Interviewer: The target is a PH domain-containing protein from Hirschia: MPKADMELDRWLKGLTQIIGEVLWRDWDPMDINEDPTSIDVYDPLVPGILRLLLNDAEPSEVADHLWKLEEEDLKLSVSQADTVDAANMLVNETHIYMDEHPQPNTYK

The starting nanobody, numbered sequentially along its chain, is: QVQLVESGGGLVQAEGSLRLSCLVSGDLFVPAVLGWYRQAPGKQREFVARIAILDVTEYADSVRGRFTISKDNSKKTLYLQMGSLQPEDTAVYYCRLLLKGTYWGQGTQVTVSS

Modelled complex:
Amino acid sequence: MPKADMELDRWLKGLTQIIGEVLWRDWDPMDINEDPTSIDVYDPLVPGILRLLLNDAEPSEVADHLWKLEEEDLKLSVSQADTVDAANMLVNETHIYMDEHPQPNTYK
Amino acid sequence: QVQLVESGGGLVQAEGSLRLSCLVSGDLFVPAVLGWYRQAPGKQREFVARIAILDVTEYADSVRGRFTISKDNSKKTLYLQMGSLQPEDTAVYYCRLLLKGTYWGQGTQVTVSS
Repeated sequence: MPKADMELDRWLKGLTQIIGEVLWRDWDPMDINEDPTSIDVYDPLVPGILRLLLNDAEPSEVADHLWKLEEEDLKLSVSQADTVDAANMLVNETHIYMDEHPQPNTYK
Repeated sequence: QVQLVESGGGLVQAEGSLRLSCLVSGDLFVPAVLGWYRQAPGKQREFVARIAILDVTEYADSVRGRFTISKDNSKKTLYLQMGSLQPEDTAVYYCRLLLKGTYWGQGTQVTVSS
């Protein structure tokens, strides 16, 4: 792979890992995060959330997305306050990451 | 309360096939993450396959292409179709369910003779 593509891929993997950690640590609608072997359970959900965050979704848009996942895909009841808190954490952690790690320029 | 009961283990010749079943009793089967693990004598329990959320199937590299995980929601049953079995596949196979905690079955013995 070209070096520029490797930098972008590494940057995306870093953000992907942060999103996965927030979902497992702070969202966890299946209530499984006391078992460390479950750390990757929410990983299939990360690509959709990553897309939202890369397109500068507001916290309310992220919360709506999580709410849809809870009801339609996971078929679980979760407190709206917990869902909003998780969405705010996702946006905040993404902003911190992007401030510390500017997205690589694909022309370099 | 969730209970998991594995069945379908046994003795089979190398290159043979076996189908394991795991019957889940309890409230919810569909939202759970369901999987198979195995433990050979003197070894740590290891991941074999699972059906993750969004029905994404995942396999250990050692079984990819030979084993197929599936489920039947109406029967609340998880399956593991095992093909091209080798002596190294000999183990006790465990069903695992993740939802509101972690639940394990008692296991079923699979023995592959050379």

Designer: Every structure and outcome here comes from computation, and none is measured.

Interviewer: What happens with A32W/G101F? Binder A32 only grazes target M30, while G101 makes a backbone hydrogen bond with target D31.

Designer: The mutant ranks far worse than the start and has no reliable pose. Either large ring might crowd the interface, but their effects can't be separated.

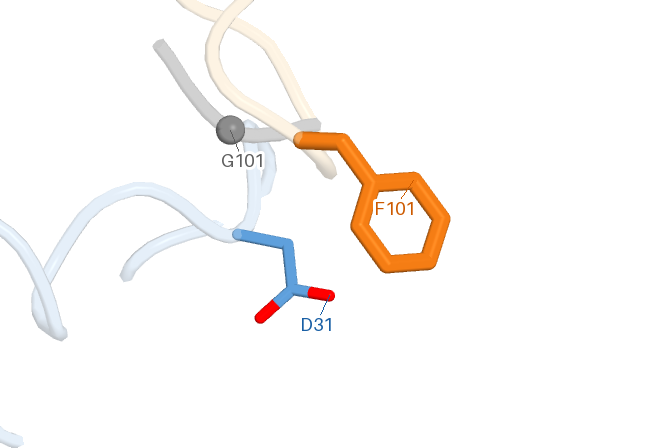
G101F beside target D31, with the old side chain gray, the new one orange and the target blue. These views use one predicted model apiece and draw its polar contacts as dashes; the discussion ignores those that don't recur across predictions.

Interviewer: And A32L/R50I? Besides the alanine near target M30, this replaces an arginine salt-bridged to target D40.

Designer: It ranks far worse too, with no convincing placement. Bulk at 32 or loss of the charge pair could be responsible. The start remains the working design.

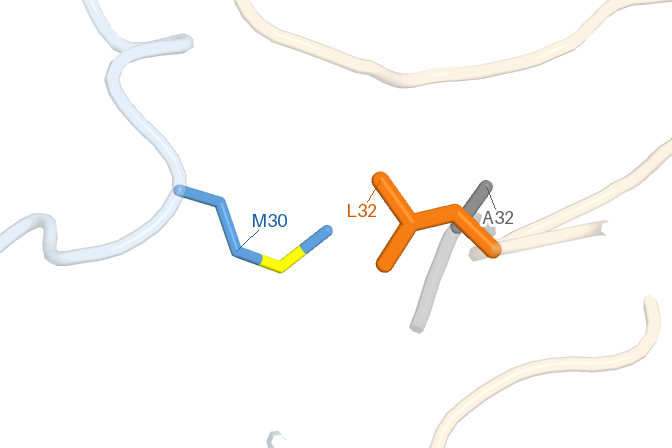
A32L near target M30, with the mutant laid onto the earlier design's pose.

Interviewer: R96K/G101Y changes the arginine that hydrogen-bonds to target T37 and the glycine bonded to target D31. How does it fare?

Designer: It is expected to enhance affinity and becomes the working design. K96 keeps the T37 bond and adds a salt bridge to target D35, while Y101 makes no lasting contact. Binder V33 gains packing against target V41, and L98 against target I32 and D35, though I53 loses target P44. The new bridge plausibly helps, but neither edit can take sole credit.

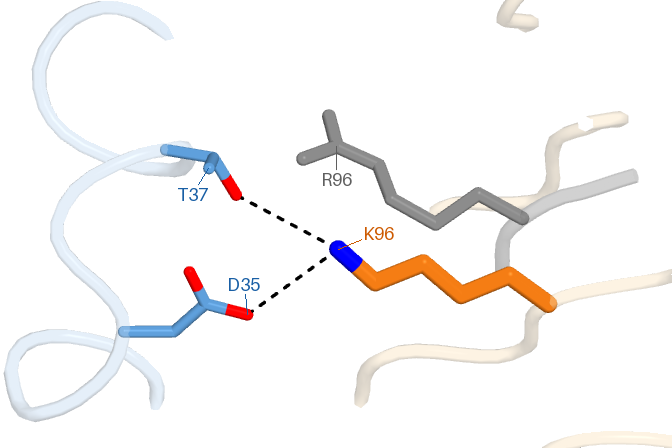
R96K with target D35 and T37.

Interviewer: What about I53V/L98V? I53 nestles among target M30, V41, Y42, L45 and L74, and L98 rests on target I32 and D35.

Designer: This ranks far worse than the working design, and no dependable pose emerges. Each edit removes a carbon, which may loosen the packing at either site.

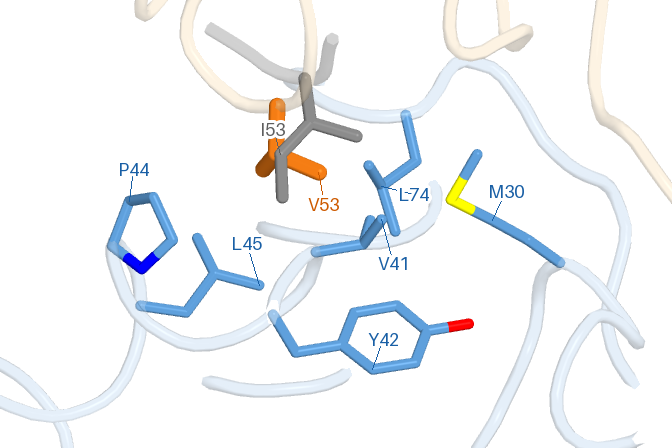
I53V among target M30, V41, Y42, P44, L45 and L74.

Interviewer: P31Q replaces a CDR1 proline lying against target L76. What follows?

Designer: The mutant ranks better and is carried forward. Glutamine keeps the L76 contact and also reaches target K75, probably because its longer, flexible side chain covers more of that loop.

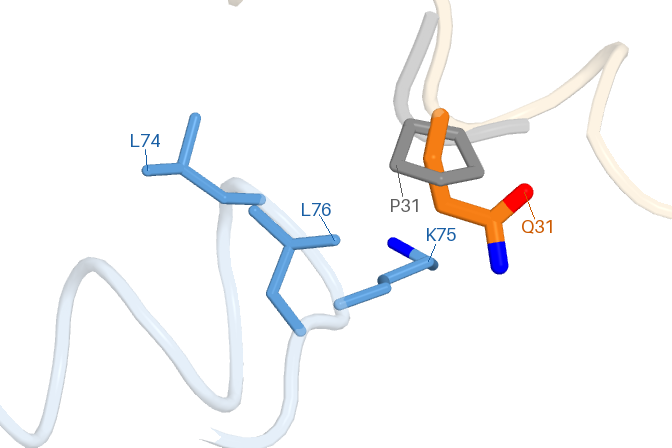
P31Q beside target L74, K75 and L76.

Interviewer: What does L98V do alone, at the CDR3 contact with target I32 and D35?

Designer: It is expected to reduce affinity sharply, leaving no trustworthy pose. Valine is shorter and branches nearer the backbone, so it probably can't match leucine's reach. This edit could account for the I53V/L98V result by itself.

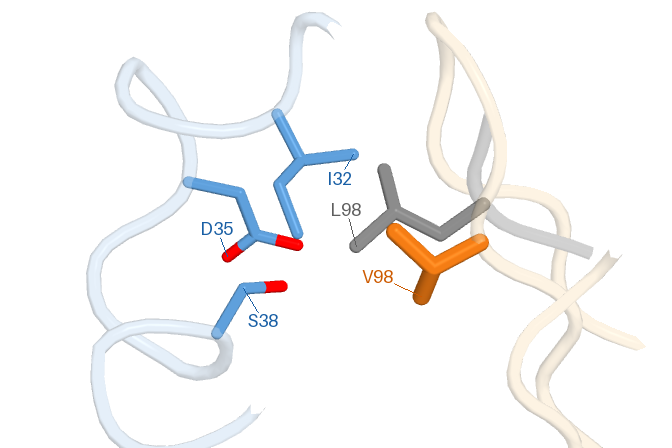
L98V with target I32, D35 and S38.

Interviewer: And V33S/K96R? V33 touches target V41, and K96 bonds with target D35 and T37.

Designer: That pair ranks far worse, and its placement is uncertain. Serine may give up nonpolar packing, and arginine may lose the bridge to D35, but the individual costs are unknown.

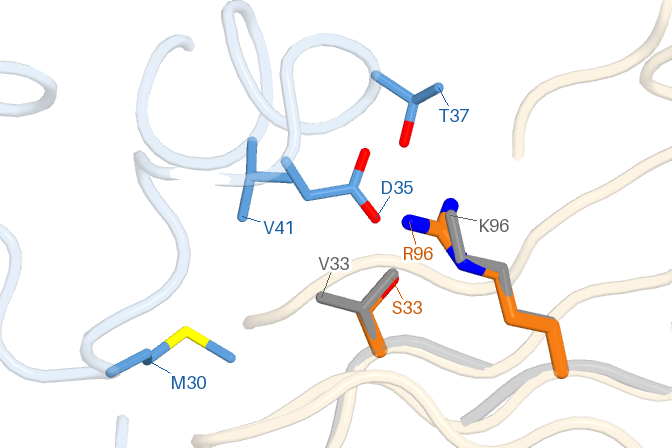
V33S/K96R laid onto the earlier design's pose, with target M30, D35, T37 and V41.

Interviewer: In E58K/K100R, the old glutamate has no stable partner, while K100 bonds to target M30 through the backbone and leans on target D31. What is the result?

Designer: The mutant ranks better and becomes the working design. K58 forms a salt bridge with target D40, and R100 keeps the old contacts while adding a bridge to D31. Binder T102 loses its hydrogen bond to target D35. Both edits appear to suit this acidic surface, though either could dominate.

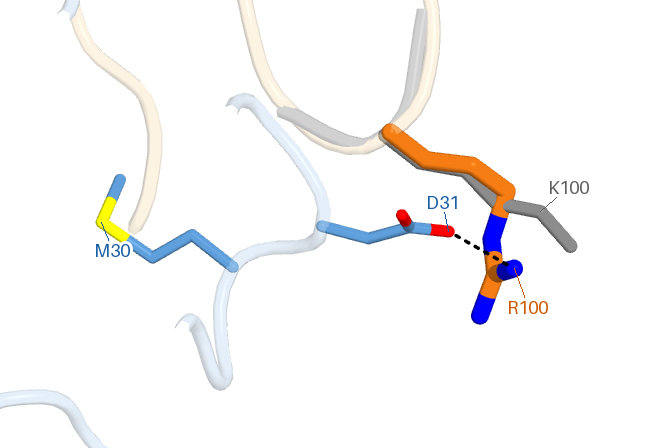
K100R beside target M30 and D31.

Interviewer: How about L99V, where the leucine sits against target M30?

Designer: It ranks worse, so leucine stays. Valine still touches M30, and the contacts alone don't explain the drop.

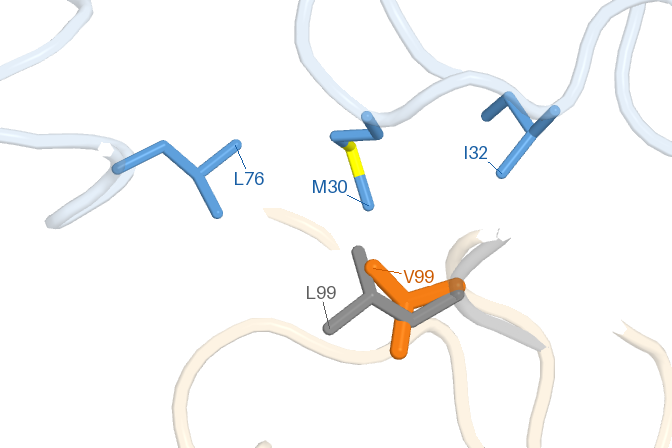
L99V with target M30, I32 and L76.

Interviewer: Q31P/L98A alters the glutamine on target K75 and L76 and the leucine on target I32 and D35. Where does it land?

Designer: It ranks far worse. Proline keeps only L76, and alanine merely brushes target M30 and I32. Binder V33, L54 and L99 gain some packing, but I53 loses M30, and R50 and K96 lose hydrogen bonds to target T37. The shorter side chains seem to let the interface shift.

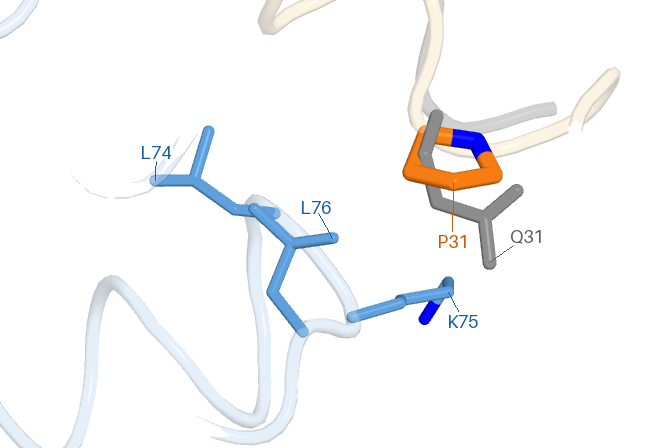
Q31P beside target L74, K75 and L76.

Interviewer: What if L98F puts a ring at that same contact with target I32 and D35?

Designer: That is expected to reduce affinity greatly. Phenylalanine retains both partners, yet binder R50 and K96 again lose their bonds to target T37. Given the valine result, this site probably needs leucine's particular shape as well as its nonpolar character.

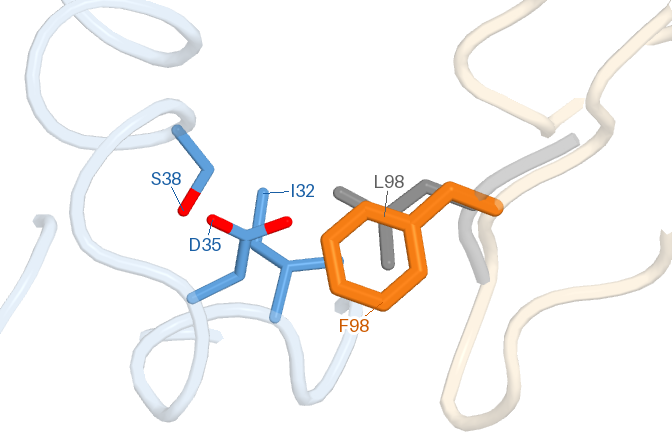
L98F with target I32, D35 and S38.

Interviewer: A52D changes a CDR2 alanine that just skims target V41. How does it compare?

Designer: It ranks far worse. The aspartate lies close to target D40, so repulsion between negative charges is the likely cause.

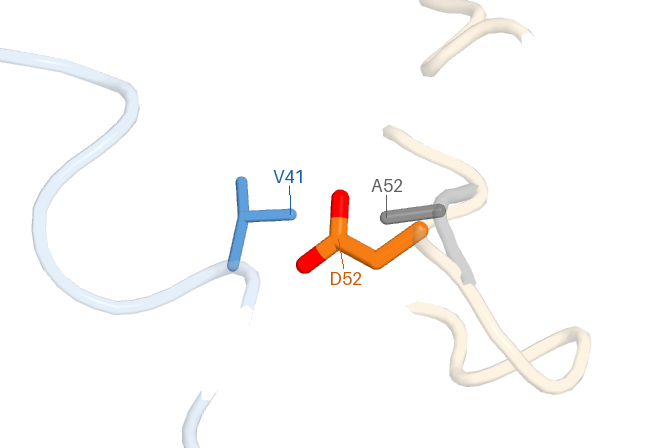
A52D near target V41.

Interviewer: And V33Q/I53W? V33 meets target V41, and I53 occupies the nonpolar patch around target Y42, L45 and L74.

Designer: This mutant ranks far worse and can't be placed reliably. Tryptophan may be too large for the patch, or glutamine too polar beside V41.

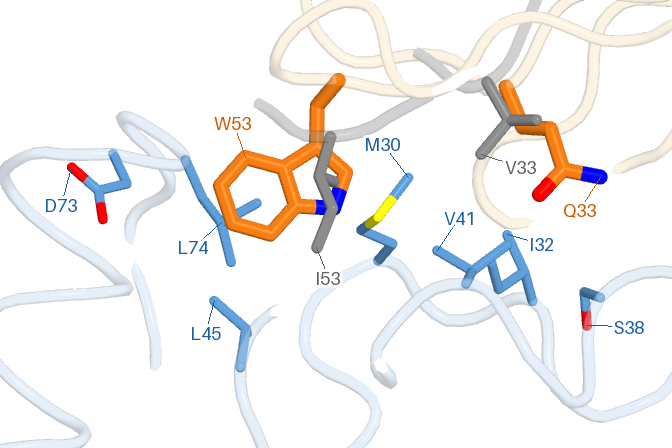
V33Q/I53W with target M30, I32, S38, V41, L45, D73 and L74.

Interviewer: What about L54D/K58Y? L54 lies against target D73, and K58 pairs with target D40.

Designer: The pair is expected to reduce affinity substantially, with no credible pose. Aspartate would bring negative charge near D73, and tyrosine can't form the salt bridge, so both may contribute.

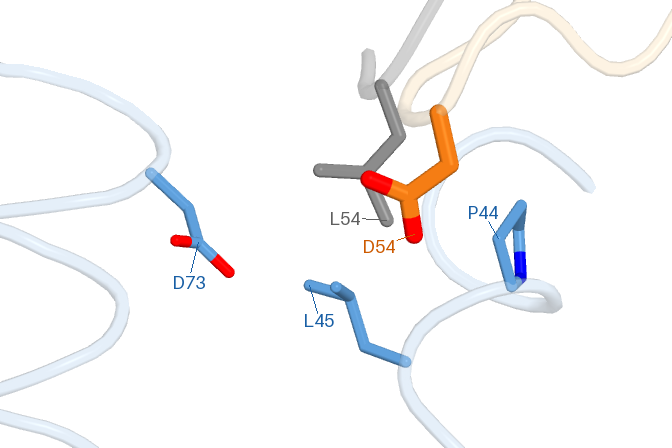
L54D near target P44, L45 and D73.

Interviewer: V33T swaps a methyl for a hydroxyl on the valine touching target V41. Does it matter?

Designer: Yes, it ranks worse. Threonine makes only glancing contact with target M30 and V41. Its shape resembles valine's, which suggests that polarity is the problem.

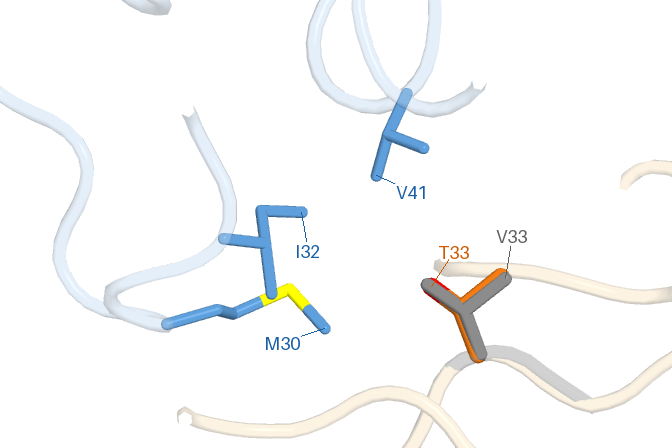
V33T with target M30, I32 and V41.

Interviewer: How does A52V/L98M do? The alanine grazes target V41, and the leucine contacts target I32 and D35.

Designer: It ranks far worse. V52 presses on target V41 and P44, while M98 keeps D35 but trades I32 for target S38. Binder V33 and L54 gain packing, but Q31, I53 and R100 lose it against target K75, M30 and D31, respectively. The new contacts may displace more useful ones, though neither edit is isolated.

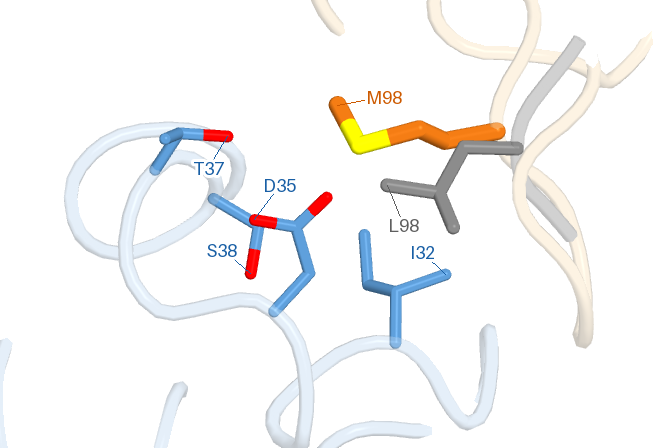
L98M with target I32, D35, T37 and S38.

Interviewer: Which design is best overall?

Designer: The working design carrying P31Q/E58K/R96K/K100R/G101Y, which ranks far better than the start and has a confidently predicted interface: QVQLVESGGGLVQAEGSLRLSCLVSGDLFVQAVLGWYRQAPGKQREFVARIAILDVTKYADSVRGRFTISKDNSKKTLYLQMGSLQPEDTAVYYCKLLLRYTYWGQGTQVTVSS

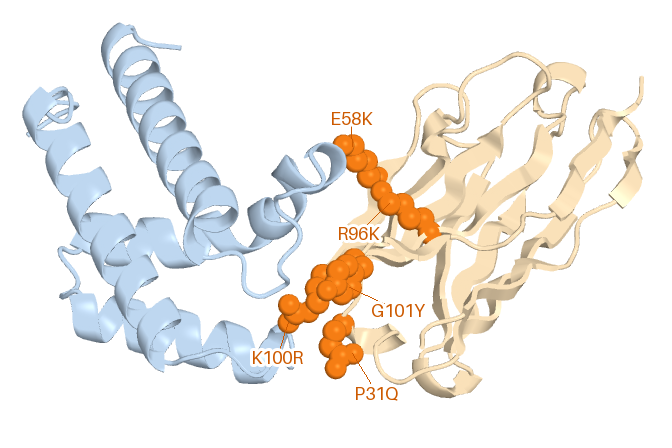
The final complex, with the target pale blue, the binder pale orange and side chains that differ from the start as orange spheres.

Interviewer: What does this target want from a binder?

Designer: The predictions favor closely fitted nonpolar side chains: I53 in the patch formed by target M30, V41, Y42, L45 and L74, V33 on target V41, L98 on target I32 and D35, and L99 on target M30. Binder V30, L54 and V56 add packing, and glutamine at 31 reaches target K75 and L76.

They also favor positive charges facing the target's aspartates: binder R50 and K58 at D40, K96 at D35, and R100 at D31, with hydrogen bonds to target T37 and M30 preserved.

They disfavor a shorter or aromatic residue at binder position 98, valine at 99, polarity at 33 and negative charge at 52. Bulk at 32 or 53 and an acid at 54 also look risky, though that evidence comes only from paired edits.